Interviewer: What is the target, and where does the binder sit?

Designer: It is a transglycosylase SLT domain-containing protein from Actinomycetes. The binder, a nanobody, covers a patch of loops and helices rich in aromatic residues. Every structure and binding verdict here is computed, not measured.

Interviewer: The target sequence is: MGWVYPPLLLKGLAFLVVPPDQMAAFTAIISRESSWNVFAVNPSSGAYGLAQALPAEKMSAEGVDWFFNPLTQLRWAYKYMNKRYGSPNAAWDFWQQHHWY

The starting nanobody is: EVQLVESGGGLVQPGGSLRLSCAASGRTSGINSMAWYRQAPGKGRELVAGITRGGGTRYADSVKGRFTISRDNAKNTLYLQMNSLRPEDTAVYYCAALYIDPSLLYNLLSLFTIYWGQGTLVTVSS

Structure prediction before any mutation:
Amino acid sequence: MGWVYPPLLLKGLAFLVVPPDQMAAFTAIISRESSWNVFAVNPSSGAYGLAQALPAEKMSAEGVDWFFNPLTQLRWAYKYMNKRYGSPNAAWDFWQQHHWY
Amino acid sequence: EVQLVESGGGLVQPGGSLRLSCAASGRTSGINSMAWYRQAPGKGRELVAGITRGGGTRYADSVKGRFTISRDNAKNTLYLQMNSLRPEDTAVYYCAALYIDPSLLYNLLSLFTIYWGQGTLVTVSS
């Protein structure tokens, strides 16, 4: 019943990871990718978790517990957006044009 | 508190099978998702298979088609059926459980706990 992490709580955890000026974009991407479901799976590609990592095992760079630890998933997502796009704001701009990130 | 105890490890020849069990005791009603991890000598611990409270499963690519995770909620027991074992499967296997207590308000970092078992050794050797 209440065994899924509440999205408000996960957004609070994201605030510990993501700078304030990037939060709106970061949260928008996570909302689109997983609807804040820590255990979300794309059945076609196998993409997993809050940020739909593919392959999911990439998140192990932030912690072995990526399967069920939302902080591990959030740290990975923030670093990925920075590395790939320069920032969550830039990643969100890309997403709005392509509907993926 | 939750305690996790693994059993079923041992020595097996390549191509053989083993079934691991993980018995959970204590406040088991708070257990959500569970998983099997493994750690080979000199290597990091890695996810082998996971199962959500709703029964969704996930497997490492290296074990897909050979290993099956399952849980028996009535017995509070997690299982890993390991078939077609290879020497590369040699490792200490650990049970892990996500525990969620919604009554732990006020502290975001305390809303969940991950419990780990002591490990059971699986050796696959000819």
């Amino acid at each position: 019943m209440g065994w899924v992490y509440p999205p408000l709580l996960l957004k609070g955890l994201a605030f510990l990871v993501v700078p304030p000026d990037q939060m709106a974009a970061f949260t928008a991407i996570i909302s689109r990718e997983s609807s804040w479901n820590v255990f979300a799976v794309n059945p076609s590609s196998g993409a997993y978790g809050l940020a739909q990592a593919l392959p999911a095992e990439k998140m192990s760079a932030e912690g072995v517990d990526w399967f069920f630890n939302p902080l591990t998933q959030l740290r990975w997502a923030y670093k990925y957006m920075n590395k790939r796009y320069g920032s969550p704001n830039a990643a969100w701009d890309f997403w709005q044009q392509h509907h993926w990130y | 508190e939750v305690q996790l105890v693994e059993s079923g490890g041992g020595l097996v020849q390549p191509g053989g099978s083993l079934r691991l069990s993980c018995a959970a005791s204590g406040r088991t009603s708070g257990i959500n998702s569970m998983a099997w991890y493994r750690q080979a000598p000199g290597k990091g611990r890695e996810l082998v298979a996971g199962i959500t409270r709703g029964g969704g499963t996930r497997y490492a690519d290296s074990v897909k088609g050979r290993f099956t995770i399952s849980r028996d909620n009535a017995k509070n027991t997690l299982y890993l059926q390991m078939n077609s074992l290879r020497p590369e499967d040699t490792a200490v296997y650990y049970c892990a459980a996500l525990y969620i207590d919604p009554s732990l308000l006020y502290n975001l970092l305390s809303l969940f706990t991950i419990y780990w078992g002591q490990g059971t050794l699986v050796t696959v050797s000819s």

Numbering runs sequentially along each chain, and mutations are always in the binder. Each variant is compared with the parent sequence, the best so far. What do N32L and I100F do?

Designer: In CDR1, N32 hydrogen-bonds to the backbone of target W3, while I100 in CDR3 rests against target W3 and Y5. The pair is expected to hurt. Leucine touches both rings but loses the bond, and phenylalanine shifts to target L9. Either change could be responsible.

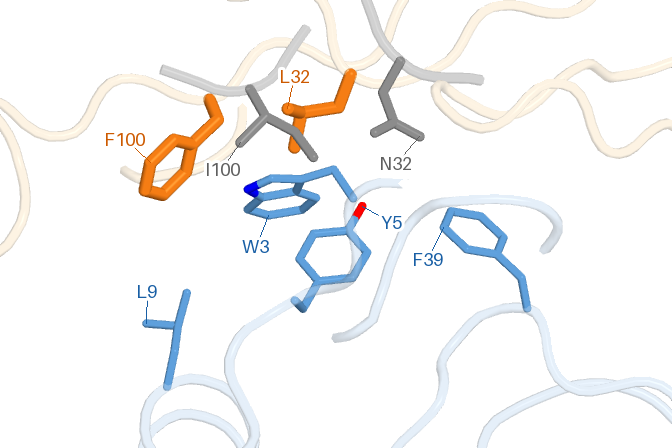
N32L and I100F, old side chains gray and new ones orange, with target W3, Y5 and L9 in blue. Here and below, any dashes link polar atoms that lie close in one sampled model; only those that persist from model to model count as bonds in the text.

Interviewer: What about A35G with G54D?

Designer: A35 sits against target F67 and F68; G54 has no lasting contact. This variant is predicted to diminish binding. G35 only grazes F68 and D54 finds no partner, so the missing methyl group may leave a gap.

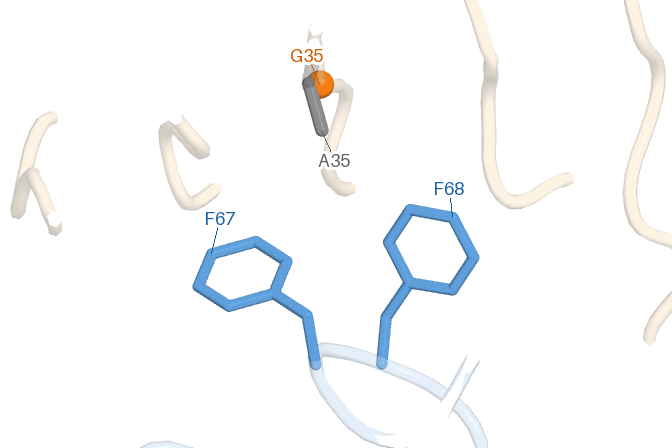
A35G beside target F67 and F68.

Interviewer: And N32S, T52E and I100W?

Designer: N32 bonds to target W3, T52 in CDR2 touches target F39, and I100 meets target W3 and Y5. Predicted binding is essentially unchanged, so the parent sequence stays. Serine loses the bond and glutamate keeps F39. Tryptophan spreads over target Y5, P6 and L9, perhaps compensating.

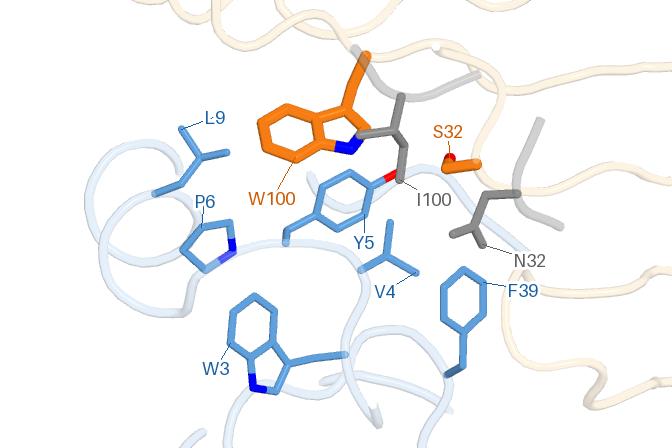
I100W and N32S near target W3, Y5, P6 and L9.

Interviewer: How do S33W and L98T fare?

Designer: S33 lies against target F39 and F68, and L98 against target Y5 and F68. They are expected to hurt badly, and no reliable bound arrangement emerges. Tryptophan probably crowds the rings, while threonine offers less hydrophobic surface.

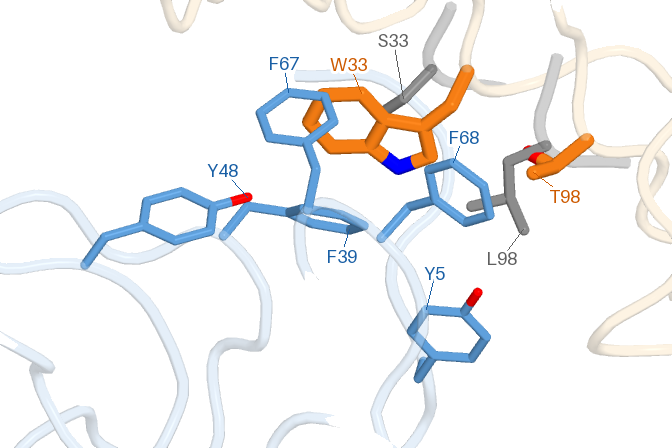
S33W and L98T among target Y5, F39 and F68.

Interviewer: What of T52M, F112Y and I114M?

Designer: T52 touches target F39. In CDR3, F112 meets target Y5, N69 and P70, and I114 meets target D65 and F68. Together the mutations are predicted to diminish binding. M52 adds target V41, Y48 and F67, Y112 loses P70, and M114 keeps both partners. Touching more residues need not mean fitting better.

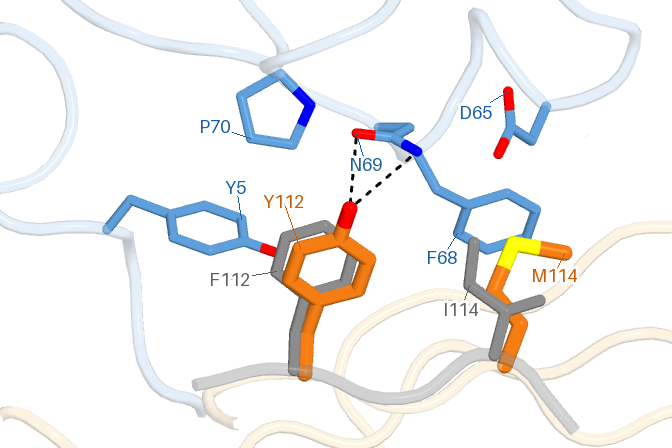
F112Y and I114M with target Y5, D65, F68 and P70.

Interviewer: Suppose S33D comes with I114L?

Designer: S33 contacts target F39 and F68; I114 contacts target D65 and F68. That is expected to hurt. Both replacements keep those neighbors, although binder A96 loses F68. Burying a charge against aromatic rings is a plausible cost.

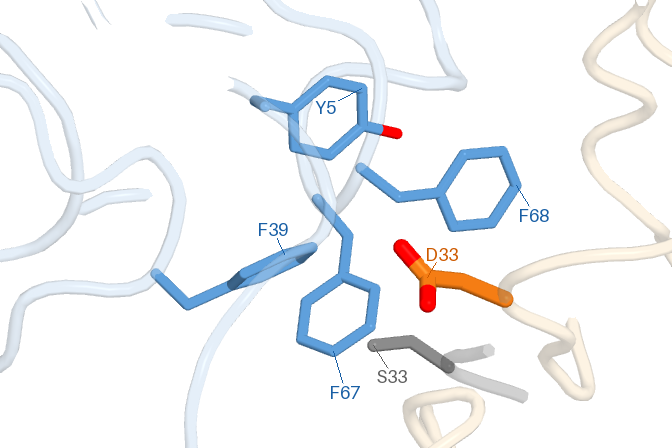
S33D beside target F39 and F68.

Interviewer: And R53K with R58G, in CDR2?

Designer: R53 leans on target W3. R58 lies along target Y48 and F67 and hydrogen-bonds to the backbone of target G46. Binding is predicted to diminish sharply, leaving the nanobody's placement uncertain. Removing the long side chain at 58 seems a likelier cause than the conservative lysine swap.

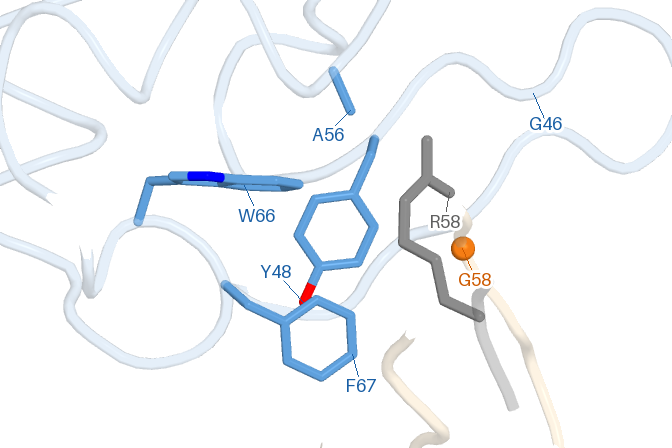
R58G with target G46, Y48 and F67.

Interviewer: What happens with S33I and I100M?

Designer: S33 adjoins target F39 and F68, and I100 adjoins target W3 and Y5. The combination is expected to hurt greatly, with no dependable structure to inspect. Branched isoleucine may not fit where serine does.

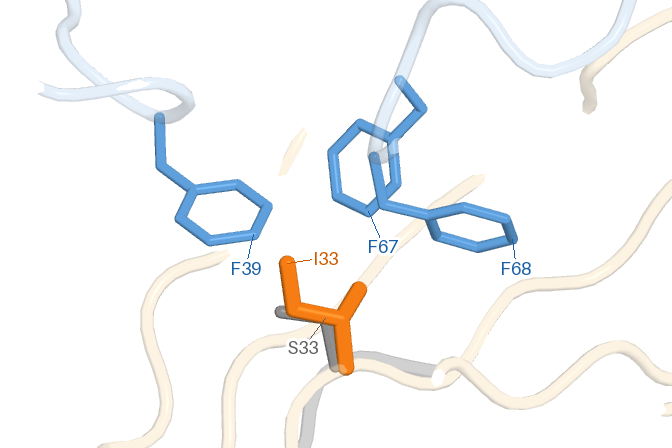
S33I near target F39, F67 and F68.

Interviewer: How about L98F and F112W?

Designer: L98 touches target Y5 and F68, and F112 touches target Y5, N69 and P70. These are predicted to diminish binding. F98 extends to N69 and P70, while W112 trades Y5 and P70 for target L13 and L71. The two enlarged residues may compete for space.

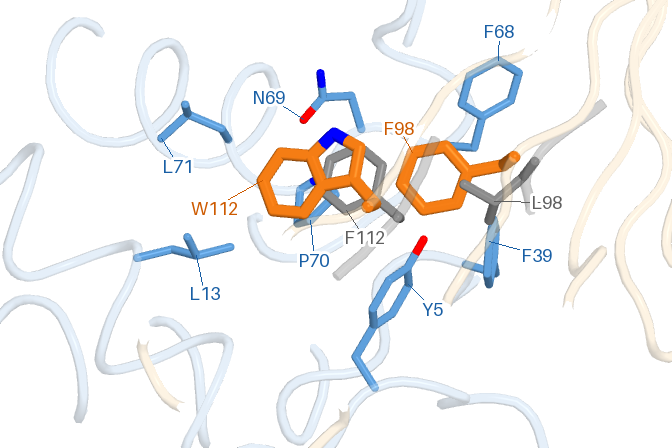
L98F and F112W among target Y5, L13, N69 and P70.

Interviewer: And N32D with I100V?

Designer: N32 has its backbone bond to target W3, and I100 covers target W3 and Y5. This pair is expected to help, and it enters the parent sequence. D32 rests on W3 and hydrogen-bonds to Y5, valine keeps both rings, and binder L109 reaches target L16. Aspartate is a good hydrogen-bond acceptor, which may contribute, but the two effects are not separated.

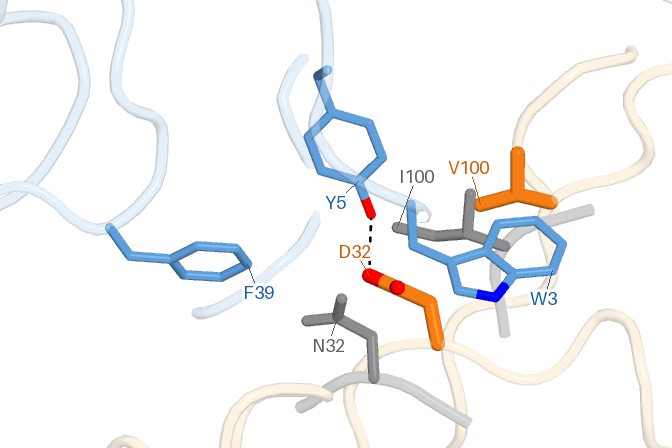
N32D and I100V beside target W3 and Y5.

Interviewer: What do G50E and R53M do?

Designer: G50 just brushes target F67, and R53 lies against target W3. They are predicted to diminish binding severely, and the complex cannot be modelled with confidence. Glutamate may force bulk and charge against F67, though losing arginine could also matter.

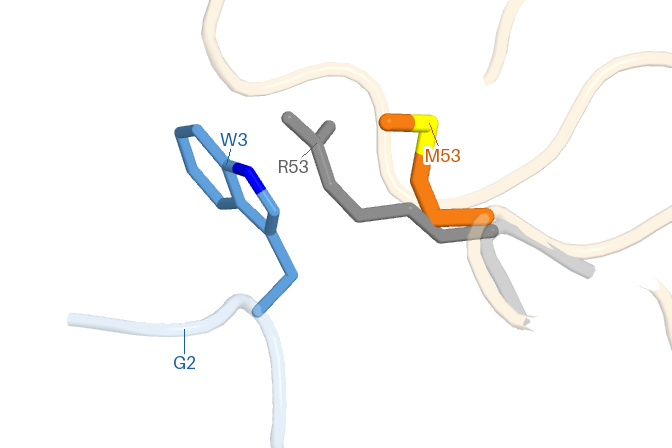
R53M near target G2 and W3.

Interviewer: What about D32N with R58Y?

Designer: D32 touches target W3 and bonds to target Y5; R58 now spans target Y48, W66 and F67. The variant is expected to hurt. N32 only skims target F39. Y58 leaves Y48 and F67 for target A56 and a hydrogen bond to target E57. Binder D61 also approaches E57, so repulsion may compound the lost contacts.

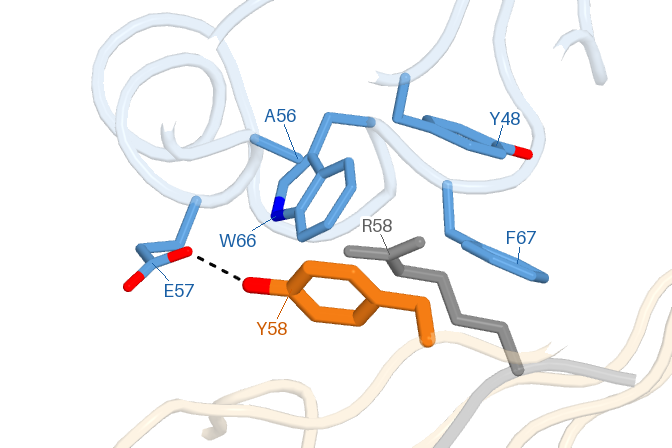
R58Y with target Y48, A56, E57 and W66.

Interviewer: And G30I plus A35T?

Designer: G30 lightly touches target W3, and A35 now only grazes target F67 and F68. Predicted binding diminishes steeply, with no trustworthy placement. Light contact need not mean spare room: either branched side chain could collide with the rings.

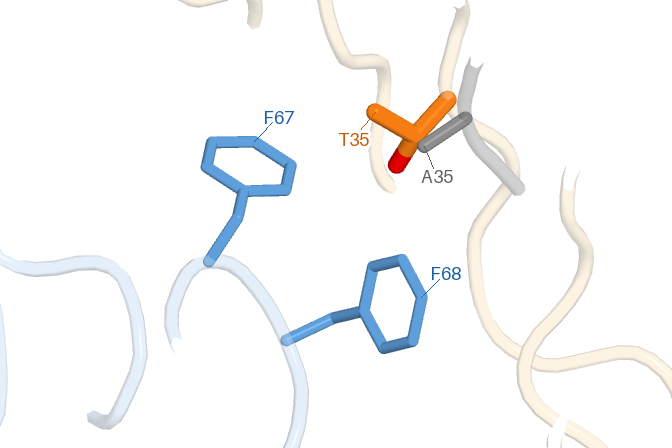
A35T facing target F67 and F68.

Interviewer: How do P102W and I114R compare?

Designer: P102 in CDR3 touches target W3, and I114 touches target D65 and F68. They are predicted to boost binding, and both carry forward. W102 settles on target Y5 and L9, while R114 keeps its neighbors and forms a salt bridge with D65. Charge pairing and hydrophobic burial may outweigh the W3 contacts that are lost.

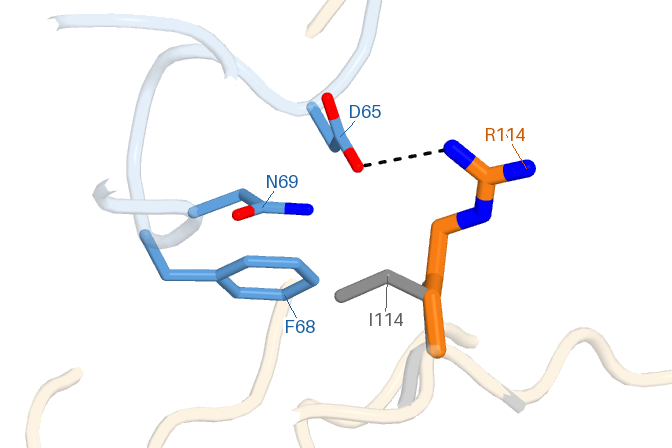
I114R beside target D65 and F68.

Interviewer: What about S33L and I51L?

Designer: S33 sits against target F68, and I51 scarcely reaches target F67. These are expected to hurt heavily, and no convincing complex results. Like tryptophan and isoleucine, leucine is probably too large at 33, although each comes with another mutation.

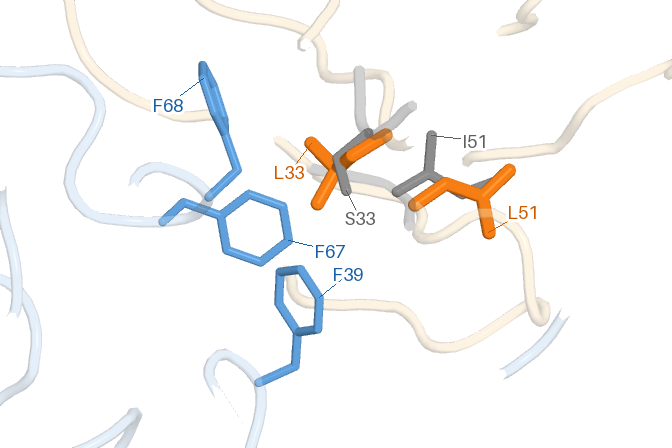
S33L and I51L near target F39, F67 and F68.

Interviewer: And R58N with R114I?

Designer: R58 covers target Y48, W66 and F67, while R114 touches target F68 and pairs with target D65. Binding is predicted to diminish. N58 retains only F67, and I114 only F68. Reduced aromatic coverage and the broken salt bridge could both contribute.

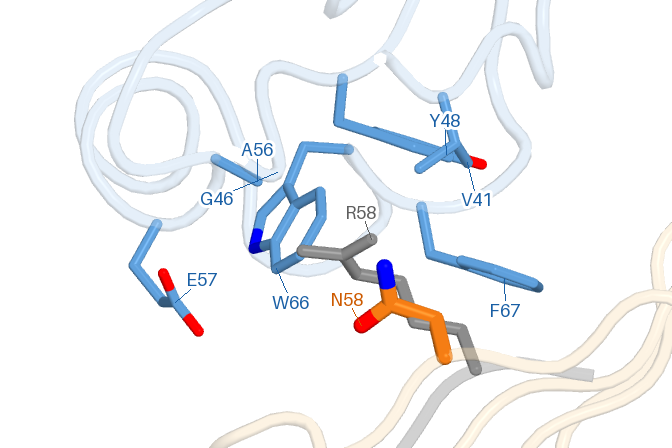
R58N among target Y48, W66 and F67.

Interviewer: What comes of L98M, F112Y and R114T?

Designer: L98 touches target F68, F112 meets target Y5, L9, L13 and P70, and R114 pairs with target D65. The trio is expected to help, and it joins the parent sequence. M98 adds target N69, Y112 hydrogen-bonds to the backbone of target V4, and T114 hydrogen-bonds to D65. Binder D32, V100 and W102 gain V4, though D32 loses its Y5 bond. F112Y also appears in an earlier losing variant, so its companions probably matter.

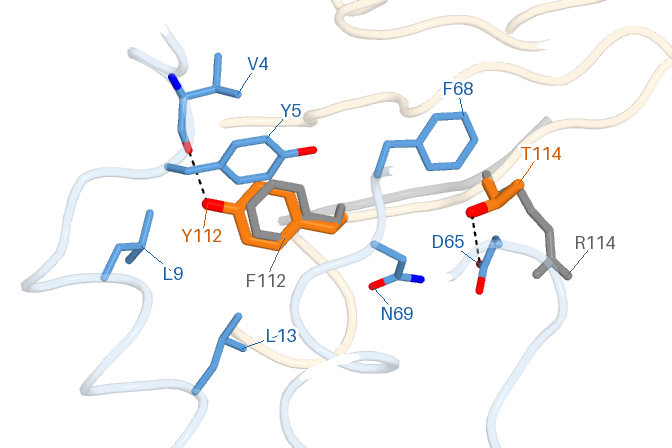
F112Y and R114T with target V4, Y5, D65 and F68.

Interviewer: How about R58L and Y112W?

Designer: R58 spans target Y48, W66 and F67; Y112 bonds to target V4 and touches target Y5, L13 and P70. The predicted effect is about neutral, so neither is kept. Leucine holds the same rings, suggesting that arginine's hydrocarbon stretch is what counts. W112 loses the bond but adds target L9 and L10, possibly an even trade.

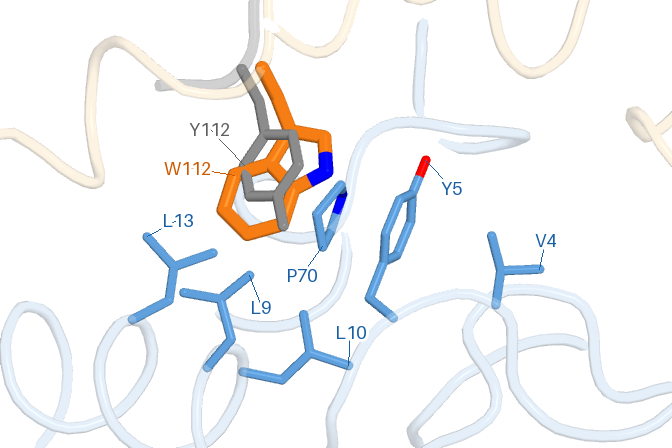
Y112W near target V4, L9, L10 and L13.

Interviewer: And D32W with A35F?

Designer: D32 rests on target V4, and A35 skims target F67 and F68. They are expected to hurt a great deal, leaving the binding geometry unresolved. Phenylalanine probably overfills the space at 35, and tryptophan may add crowding.

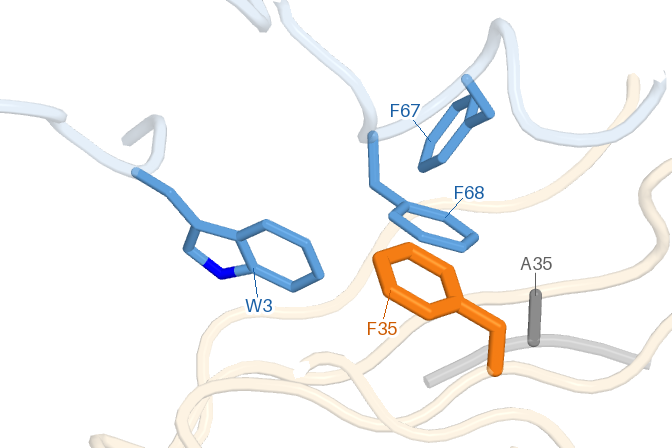
A35F beside target F67 and F68.

Interviewer: Which design comes out best overall?

Designer: The one carrying N32D, L98M, I100V, P102W, F112Y and I114T. It is predicted to bind far better than the start, with a confidently modelled interface.

Its sequence is: EVQLVESGGGLVQPGGSLRLSCAASGRTSGIDSMAWYRQAPGKGRELVAGITRGGGTRYADSVKGRFTISRDNAKNTLYLQMNSLRPEDTAVYYCAAMYVDWSLLYNLLSLYTTYWGQGTLVTVSS

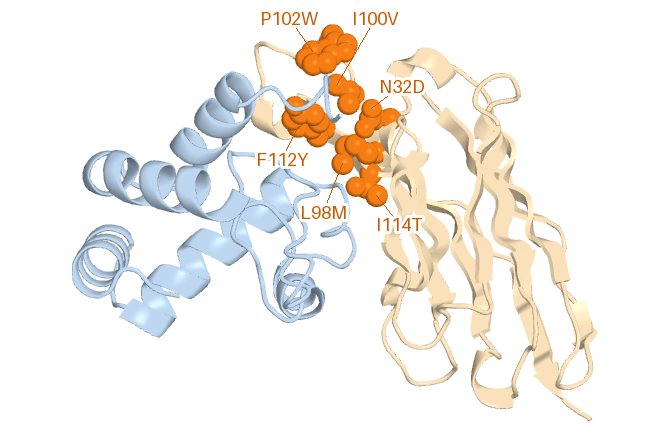
The final complex, target pale blue and binder pale orange, with side chains that differ from the start as orange spheres.

Interviewer: So what does this target want from a binder?

Designer: The predictions favor broad hydrophobic coverage with a few well-placed polar groups. In CDR3, M98 covers target F68, V100 and W102 meet target V4, and L105, L108 and L109 lie along the helical surface around target L9, L16 and L71. Position 112 suits an aromatic ring, with tyrosine also bonding to the target backbone, and 114 suits a polar partner for target D65, such as threonine or arginine.

Elsewhere, framework Y37 bonds to the backbone of target V64, and framework L47 covers target W66 and F67. Position 58 suits arginine or leucine lying across those rings and target Y48, and aspartate does well at 32 when paired with valine at 100.

The predictions also favor keeping the binder small where it faces target F67 and F68: serine at 33, alanine at 35 and probably glycine at 50. They argue against bulk or charge there, glycine at 35, glycine, asparagine or tyrosine at 58, and enlarging 98 and 112 to phenylalanine and tryptophan together. Because every variant combines mutations, each single-position preference remains an inference.